# Design review: a minibinder for a gammaproteobacterial STAS domain-containing protein

Target sequence: MQNIEILSPSKANYIIKGDLTFSTIDKTTMKVLNFQQSASIINIDLKQLGKIDSAGLALLIEWIKFARSYQTELRFENIPAQLSALAKLSDISEIELFTLKN

Starting binder, 80 residues: SKEVMRKIKNAMNKAAEFILRELDNLGEDELIEKAKEFLLEEVKEFEGELDEDDKEFVEGFGFFLIEVLVRIYKRLKRMR

This is the structural model for those sequences.
């Protein structure tokens, strides 16, 4: 298990490193993104993401929903195949799936 | 607060087990709703220990995890 690290190298830009799974997620993970920063778009780079499971997908969708309440769009970069597969299997919403495509 | 988070995650695991037990018995929308109710009943045992962030985690993240799990399990069942 590799713990999750979420870094913000610049305003409205985040890098996710490590595993985004049921075991690594807690209430602090949910609140890590800063939506008060006046940006209409927040970019999340997944190039260094390790393992992801259904809990990881649920967290990303929760982030999308939080962003919408601040009229902010999340864009995911370097979406790994595992995440795309989970999103397709979940069949959650065509709109939300389009925001997760690679 | 680590102990409370462990209790919450245990409740979520029990909700996932409930989903698997009822997968063939309920349609997707009813199973989602019943699993959310199940999660809340499990959390009720220690609800006095929850702060607002814990509650948001249960009702935000937890509910969406249930939705994701039900949809994935139903989809995989249909594929066999």
């Amino acid at each position: 298990m590799q713990n999750i690290e979420i870094l913000s190298p610049s305003k409205a830009n985040y890098i996710i490193k490590g595993d985004l799974t049921f075991s690594t997620i807690d209430k602090t993970t949910m609140k890590v993104l800063n939506f008060q920063q006046s940006a209409s778009i927040i970019n999340i780079d997944l190039k260094q993401l390790g393992k992801i499971d259904s809990a990881g997908l649920a967290l990303l969708i929760e982030w999308i929903k939080f962003a919408r309440s601040y009229q902010t769009e999340l864009r995911f970069e370097n979406i790994p195949a595992q995440l795309s597969a989970l999103a397709k299997l979940s069949d959650i919403s065509e709109i939300e799936l389009f925001t997760l495509k690679n | 607060s680590k102990e409370v988070m462990r209790k919450i995650k245990n409740a979520m695991n029990k909700a996932a087990e409930f989903i698997l037990r009822e997968l063939d018995n309920l349609g997707e929308d009813e199973l989602i709703e019943k699993a959310k109710e199940f999660l809340l009943e499990e959390v009720k045992e220690f609800e006095g220990e929850l702060d607002e962030d814990d509650k948001e985690f249960v009702e935000g993240f937890g509910f969406f995890l249930i939705e994701v799990l039900v949809r994935i399990y139903k989809r995989l069942k249909r594929m066999r």

The site on the STAS protein was mostly helical. Target Phe22, Ile25, Met30, Ala55, Ala58 and Leu59 formed a nonpolar surface that continued toward Leu89 and Ile92, with charges at Lys27, Lys31, Glu62 and Lys65. The binder met it mainly through helix 3, supported by helix 1. All structures and binding effects described here were computed, not measured. Each step modified the baseline, meaning the best design up to that point.

## Step 1. Asn13 and Phe61

Glycine in place of Asn13, with serine in place of Phe61, was predicted to weaken binding greatly. No reliable complex emerged. Binder Asn13 had touched target Phe22, and binder Phe61 had covered target Ile25, Ala55, Ala58 and Leu59. Lost nonpolar packing or a helix loosened by glycine could have been responsible.

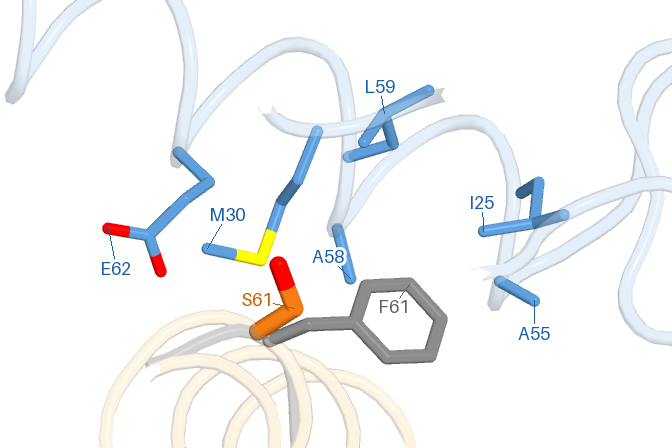
Serine in place of Phe61, overlaid on the earlier pose near target Ile25, Ala55, Ala58 and Leu59, with the old side chain gray, the new one orange and target residues blue. Throughout, dashed lines are the polar contacts of just the one model drawn; the text follows the consensus of the predictions, so the two can differ.

## Step 2. Lys2 and Phe57

With leucine in place of Lys2 and aspartate in place of Phe57, predicted affinity decreased sharply. The binder could not be placed with confidence. Its Lys2 had made no stable contact, whereas its Phe57 had rested against target Ile25, Asp26, Lys27 and Met30, making the exchange of that ring for a charge the likelier cause.

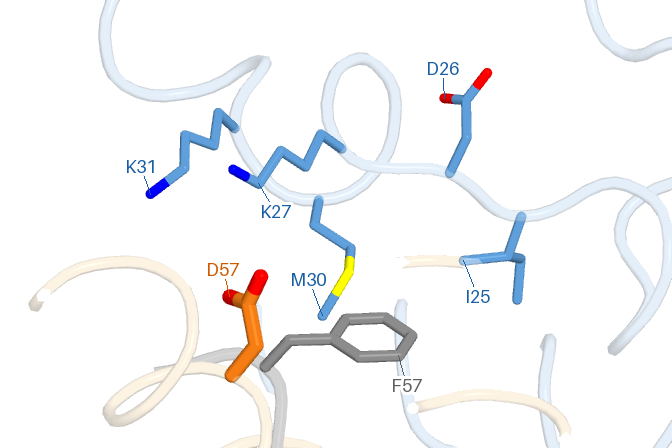
Aspartate in place of Phe57, beside target Ile25, Asp26, Lys27 and Met30.

## Step 3. Asp54 and Arg71

Tryptophan in place of both Asp54 and Arg71 made the design far less likely to bind, by the model. Binder Asp54 had formed a salt bridge with target Lys27, and binder Arg71 had lain against target Ser90. No dependable pose remained, perhaps because bulky rings suited one or both polar spots poorly.

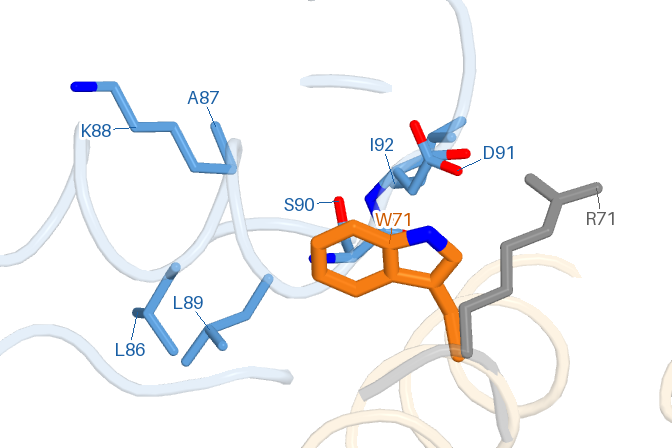
Tryptophan in place of Arg71, overlaid on the earlier pose near target Leu89, Ser90 and Ile92.

## Step 4. Leu65

Methionine in place of Leu65 was expected to reduce affinity. It kept leucine's contacts with target Phe22 and Ala55 but lost those with Ser54 and Ala58. Branched leucine probably fitted over these small residues more closely.

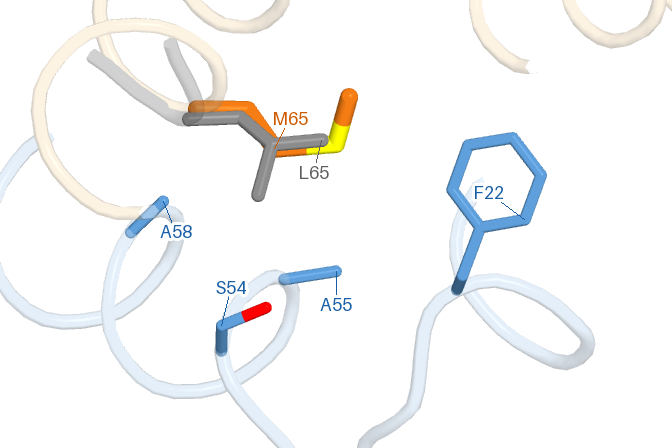
Methionine in place of Leu65, with target Phe22, Ser54, Ala55 and Ala58.

## Step 5. Lys2 and Val68

A variant with tyrosine in place of Lys2 and glutamine in place of Val68 was predicted to bind worse. Position 2 still made no lasting contact. Valine had nestled against target Ser54, Ala58 and Ile92, while glutamine only grazed Leu57 and Ser90; binder Phe64 also lost target Glu62. The longer, polar side chain at 68 seemed the likelier problem.

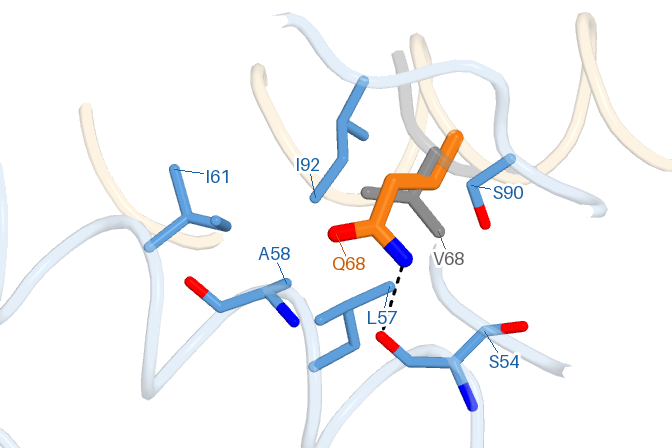
Glutamine in place of Val68, among target Ser54, Leu57, Ala58, Ser90 and Ile92.

## Step 6. Asp54

Serine in place of Asp54 decreased predicted affinity. The salt bridge to target Lys27 became a hydrogen bond, and binder Glu56 lost its bridge to target Lys31. The cost may have reflected looser contact across both lysines.

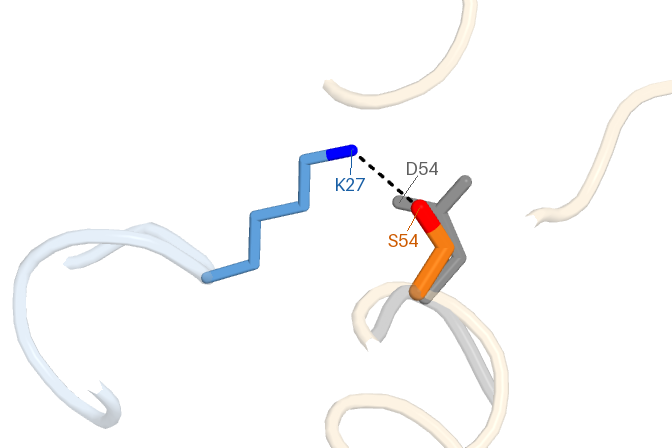
Serine in place of Asp54, beside target Lys27.

## Step 7. Lys9

Arginine in place of Lys9 was predicted to weaken binding. Lysine had hydrogen-bonded to the backbone of target Phe22, Ser23 and Ile25. Arginine still leaned on Phe22 but bonded only to Ile25, suggesting that the compact ammonium group mattered beyond its charge.

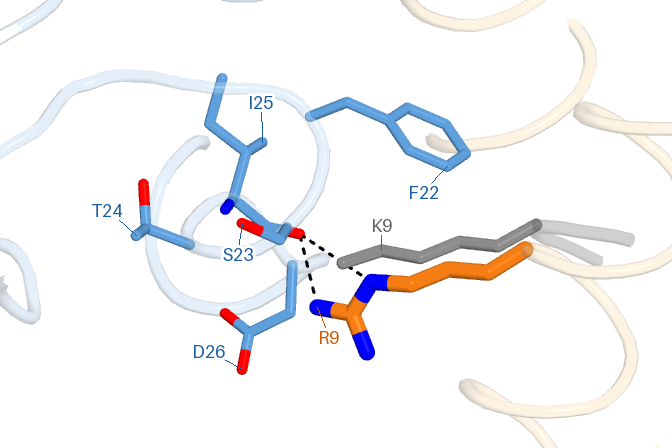
Arginine in place of Lys9, near target Phe22, Ser23 and Ile25.

## Step 8. Lys9 and Asn13

With tryptophan in place of Lys9 and phenylalanine in place of Asn13, the design was predicted to bind much worse. No convincing complex formed. Both original residues had touched target Phe22, and neither ring could reproduce lysine's backbone bonding, a plausible cause that this pair did not isolate.

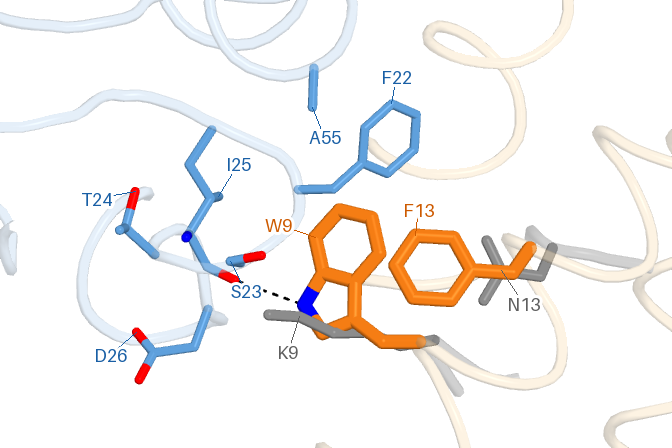
Tryptophan in place of Lys9 and phenylalanine in place of Asn13, near target Phe22, Ser23 and Ile25.

## Step 9. Asp53

Threonine in place of Asp53 left predicted affinity about the same and was not kept. Contact with target Lys27 persisted while the salt bridge to target Lys31 disappeared, so that bridge appeared dispensable.

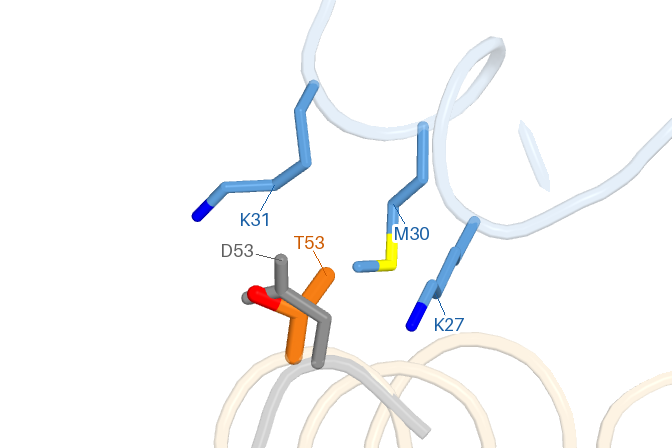
Threonine in place of Asp53, with target Lys27, Met30 and Lys31.

## Step 10. Phe57

Arginine in place of Phe57 was expected to reduce affinity severely. The model found no trustworthy pose. Together with step 2, this suggested that the surface around target Ile25 and Met30 needed a nonpolar partner and accepted neither charge.

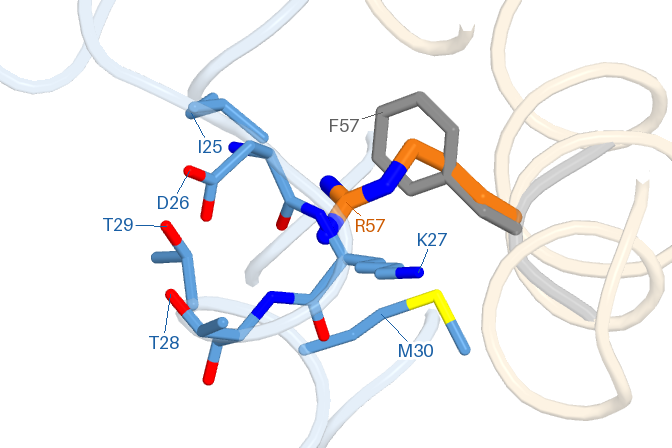
Arginine in place of Phe57, overlaid on the earlier pose near target Ile25, Lys27 and Met30.

## Step 11. Leu65 and Leu69

With phenylalanine in place of Leu65 and tyrosine in place of Leu69, predicted affinity decreased. Like methionine, phenylalanine retained target Phe22 and Ala55 but lost Ser54 and Ala58, again suggesting a poorer fit. Position 69 only brushed target Ser54, before and after. Binder Ile72 gained target Ser54, while binder Phe57 lost target Met30.

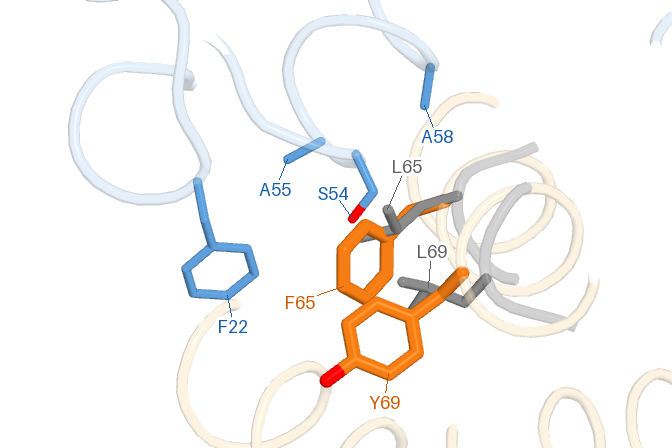
Phenylalanine in place of Leu65 and tyrosine in place of Leu69, near target Phe22, Ser54, Ala55 and Ala58.

## Step 12. Ala16 and Arg75

Glutamate in place of Ala16, with lysine in place of Arg75, was predicted to strengthen binding, and this variant became the baseline. Position 16 had no regular target contact in either form. Lysine, like arginine, touched target Leu89 and bonded to the backbone of target Lys88. The contacts did not explain the gain, and neither replacement could be credited alone.

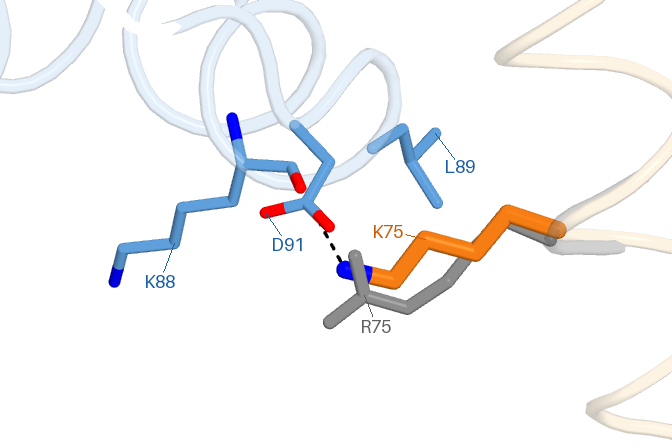
Lysine in place of Arg75, beside target Lys88, Leu89 and Asp91.

## Step 13. Lys9

Valine in place of Lys9 made binding much less likely, by the model. The backbone hydrogen bonds vanished, and valine scarcely reached target Phe22 and Ile25. Binder Met12, Asp53 and Leu65 also lost contact with target Phe22, Lys31 and Ser54, respectively, suggesting that lysine helped seat the wider interface.

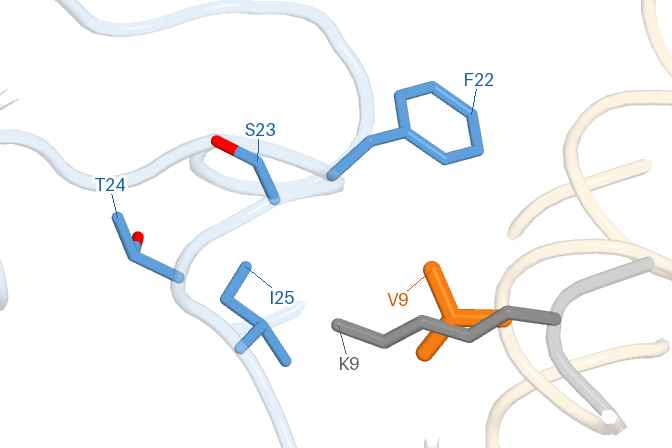
Valine in place of Lys9, near target Phe22, Ser23 and Ile25.

## Step 14. Phe57

Arginine in place of Phe57, now on the updated baseline, was predicted to weaken binding greatly. Packing against target Ile25, Asp26, Lys27 and Met30 again gave way to an uncertain pose. The step 12 replacements evidently could not compensate.

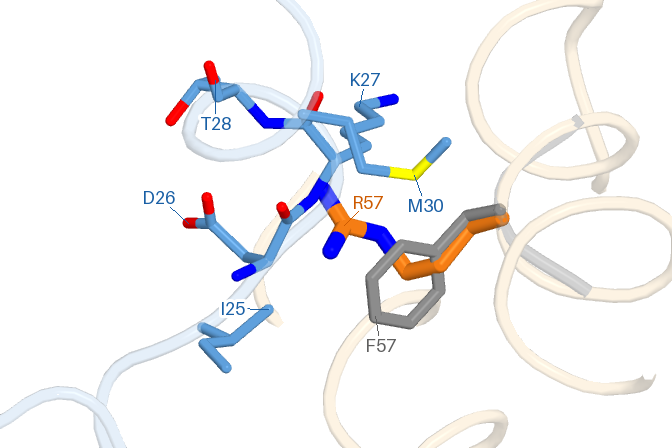
Arginine in place of Phe57, overlaid on the earlier pose beside target Ile25, Asp26, Lys27 and Met30.

## Step 15. Phe64

Threonine in place of Phe64 increased predicted affinity and joined the baseline. Phenylalanine had contacted target Ala58, Ile61, Glu62, Lys65 and Ile92. Threonine stayed against Ala58, Ile61 and Glu62 and added hydrogen bonds to Glu62 and Lys65, so its hydroxyl probably suited this charged border better. Elsewhere, binder Glu56 gained target Phe66, binder Val68 gained target Ser54, and binder Phe61 lost target Met30.

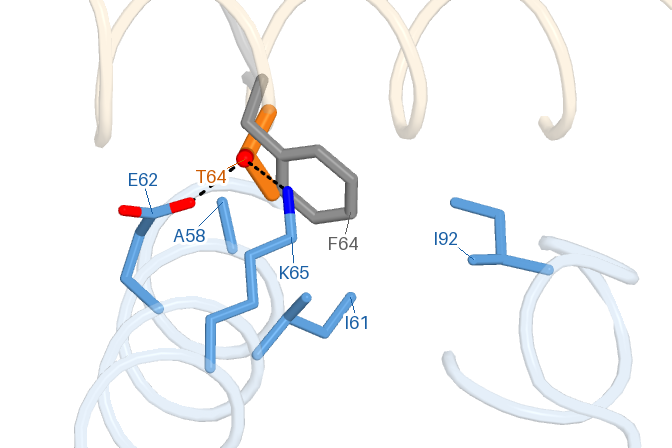
Threonine in place of Phe64, among target Ala58, Ile61, Glu62 and Lys65.

## Step 16. Phe61

With tryptophan in place of Phe61, the design was predicted to bind about equally well, and phenylalanine stayed. The larger ring kept the existing contacts, reached target Phe22 and Met30, and bonded to the backbone of target Ala55. Binder Val68 lost target Ala58, possibly offsetting those gains.

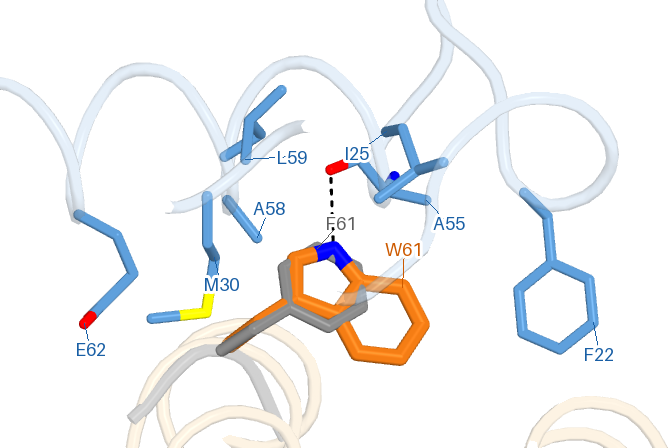
Tryptophan in place of Phe61, among target Phe22, Ile25, Met30, Ala55 and Leu59.

## Step 17. Asp54

Asparagine in place of Asp54 had little effect on expected affinity and was not carried forward. A hydrogen bond replaced the salt bridge to target Lys27, and binder Glu56 lost target Phe66. Serine had also bonded to that lysine yet fared worse, so aspartate's shape may have mattered more than its charge, although the baselines differed.

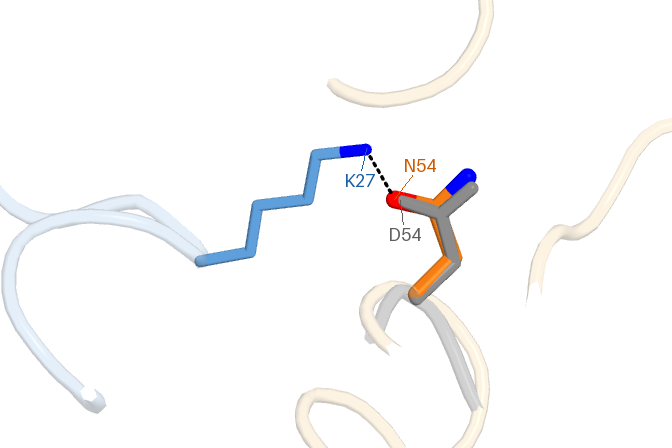
Asparagine in place of Asp54, beside target Lys27.

## Step 18. Glu56

Lysine in place of Glu56 left predicted binding essentially unchanged, and the baseline stood. Glutamate had touched target Met30 and Phe66 and paired with Lys31, whereas lysine only skimmed Met30. Those contacts apparently contributed little overall.

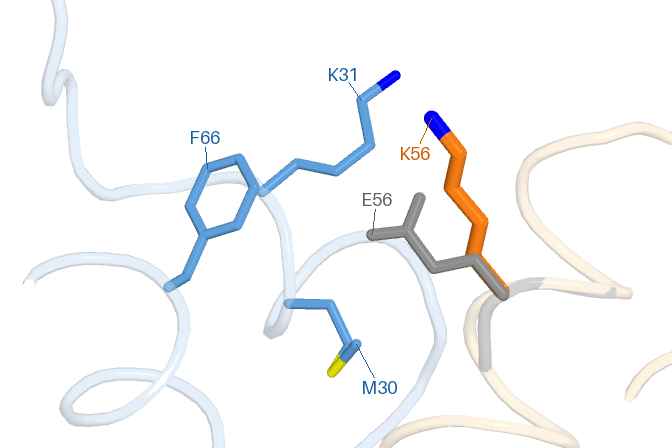
Lysine in place of Glu56, near target Met30, Lys31 and Phe66.

## The best design and the target's preferences

The best design came from step 15 and carried glutamate in place of Ala16, threonine in place of Phe64 and lysine in place of Arg75. It was predicted to bind far better than the start, with a confidently modelled interface.

Final binder: SKEVMRKIKNAMNKAEEFILRELDNLGEDELIEKAKEFLLEEVKEFEGELDEDDKEFVEGFGFTLIEVLVRIYKKLKRMR

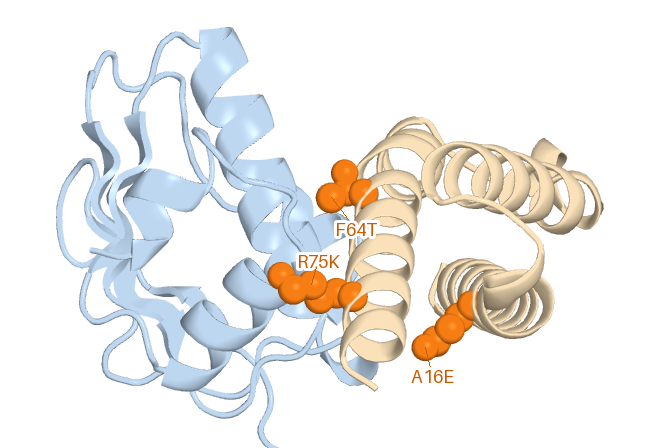
The final complex, with the target pale blue, the binder pale orange and the changed side chains Glu16, Thr64 and Lys75 as orange spheres.

The predictions favored a nonpolar center on binder helix 3: phenylalanine at 57 against target Ile25 and Met30, phenylalanine or tryptophan at 61 over target Ala55, Ala58 and Leu59, leucine at 65, and probably valine at 68. On helix 1, they favored lysine at 9, bonded to the target backbone around Phe22.

At the polar margins, the model preferred threonine at binder position 64, facing target Glu62 and Lys65, and aspartate or asparagine at 54, facing target Lys27. Binder Glu16 and Lys75 were supported only as a pair, while positions 53 and 56 each tolerated losing a salt bridge. The choices to avoid, by these predictions, were a charge at 57, arginine or nonpolar residues at 9, methionine at 65 and serine at 54. Paired replacements also cast doubt on serine at 61, phenylalanine at 65, glutamine at 68 and tryptophan at 54 or 71.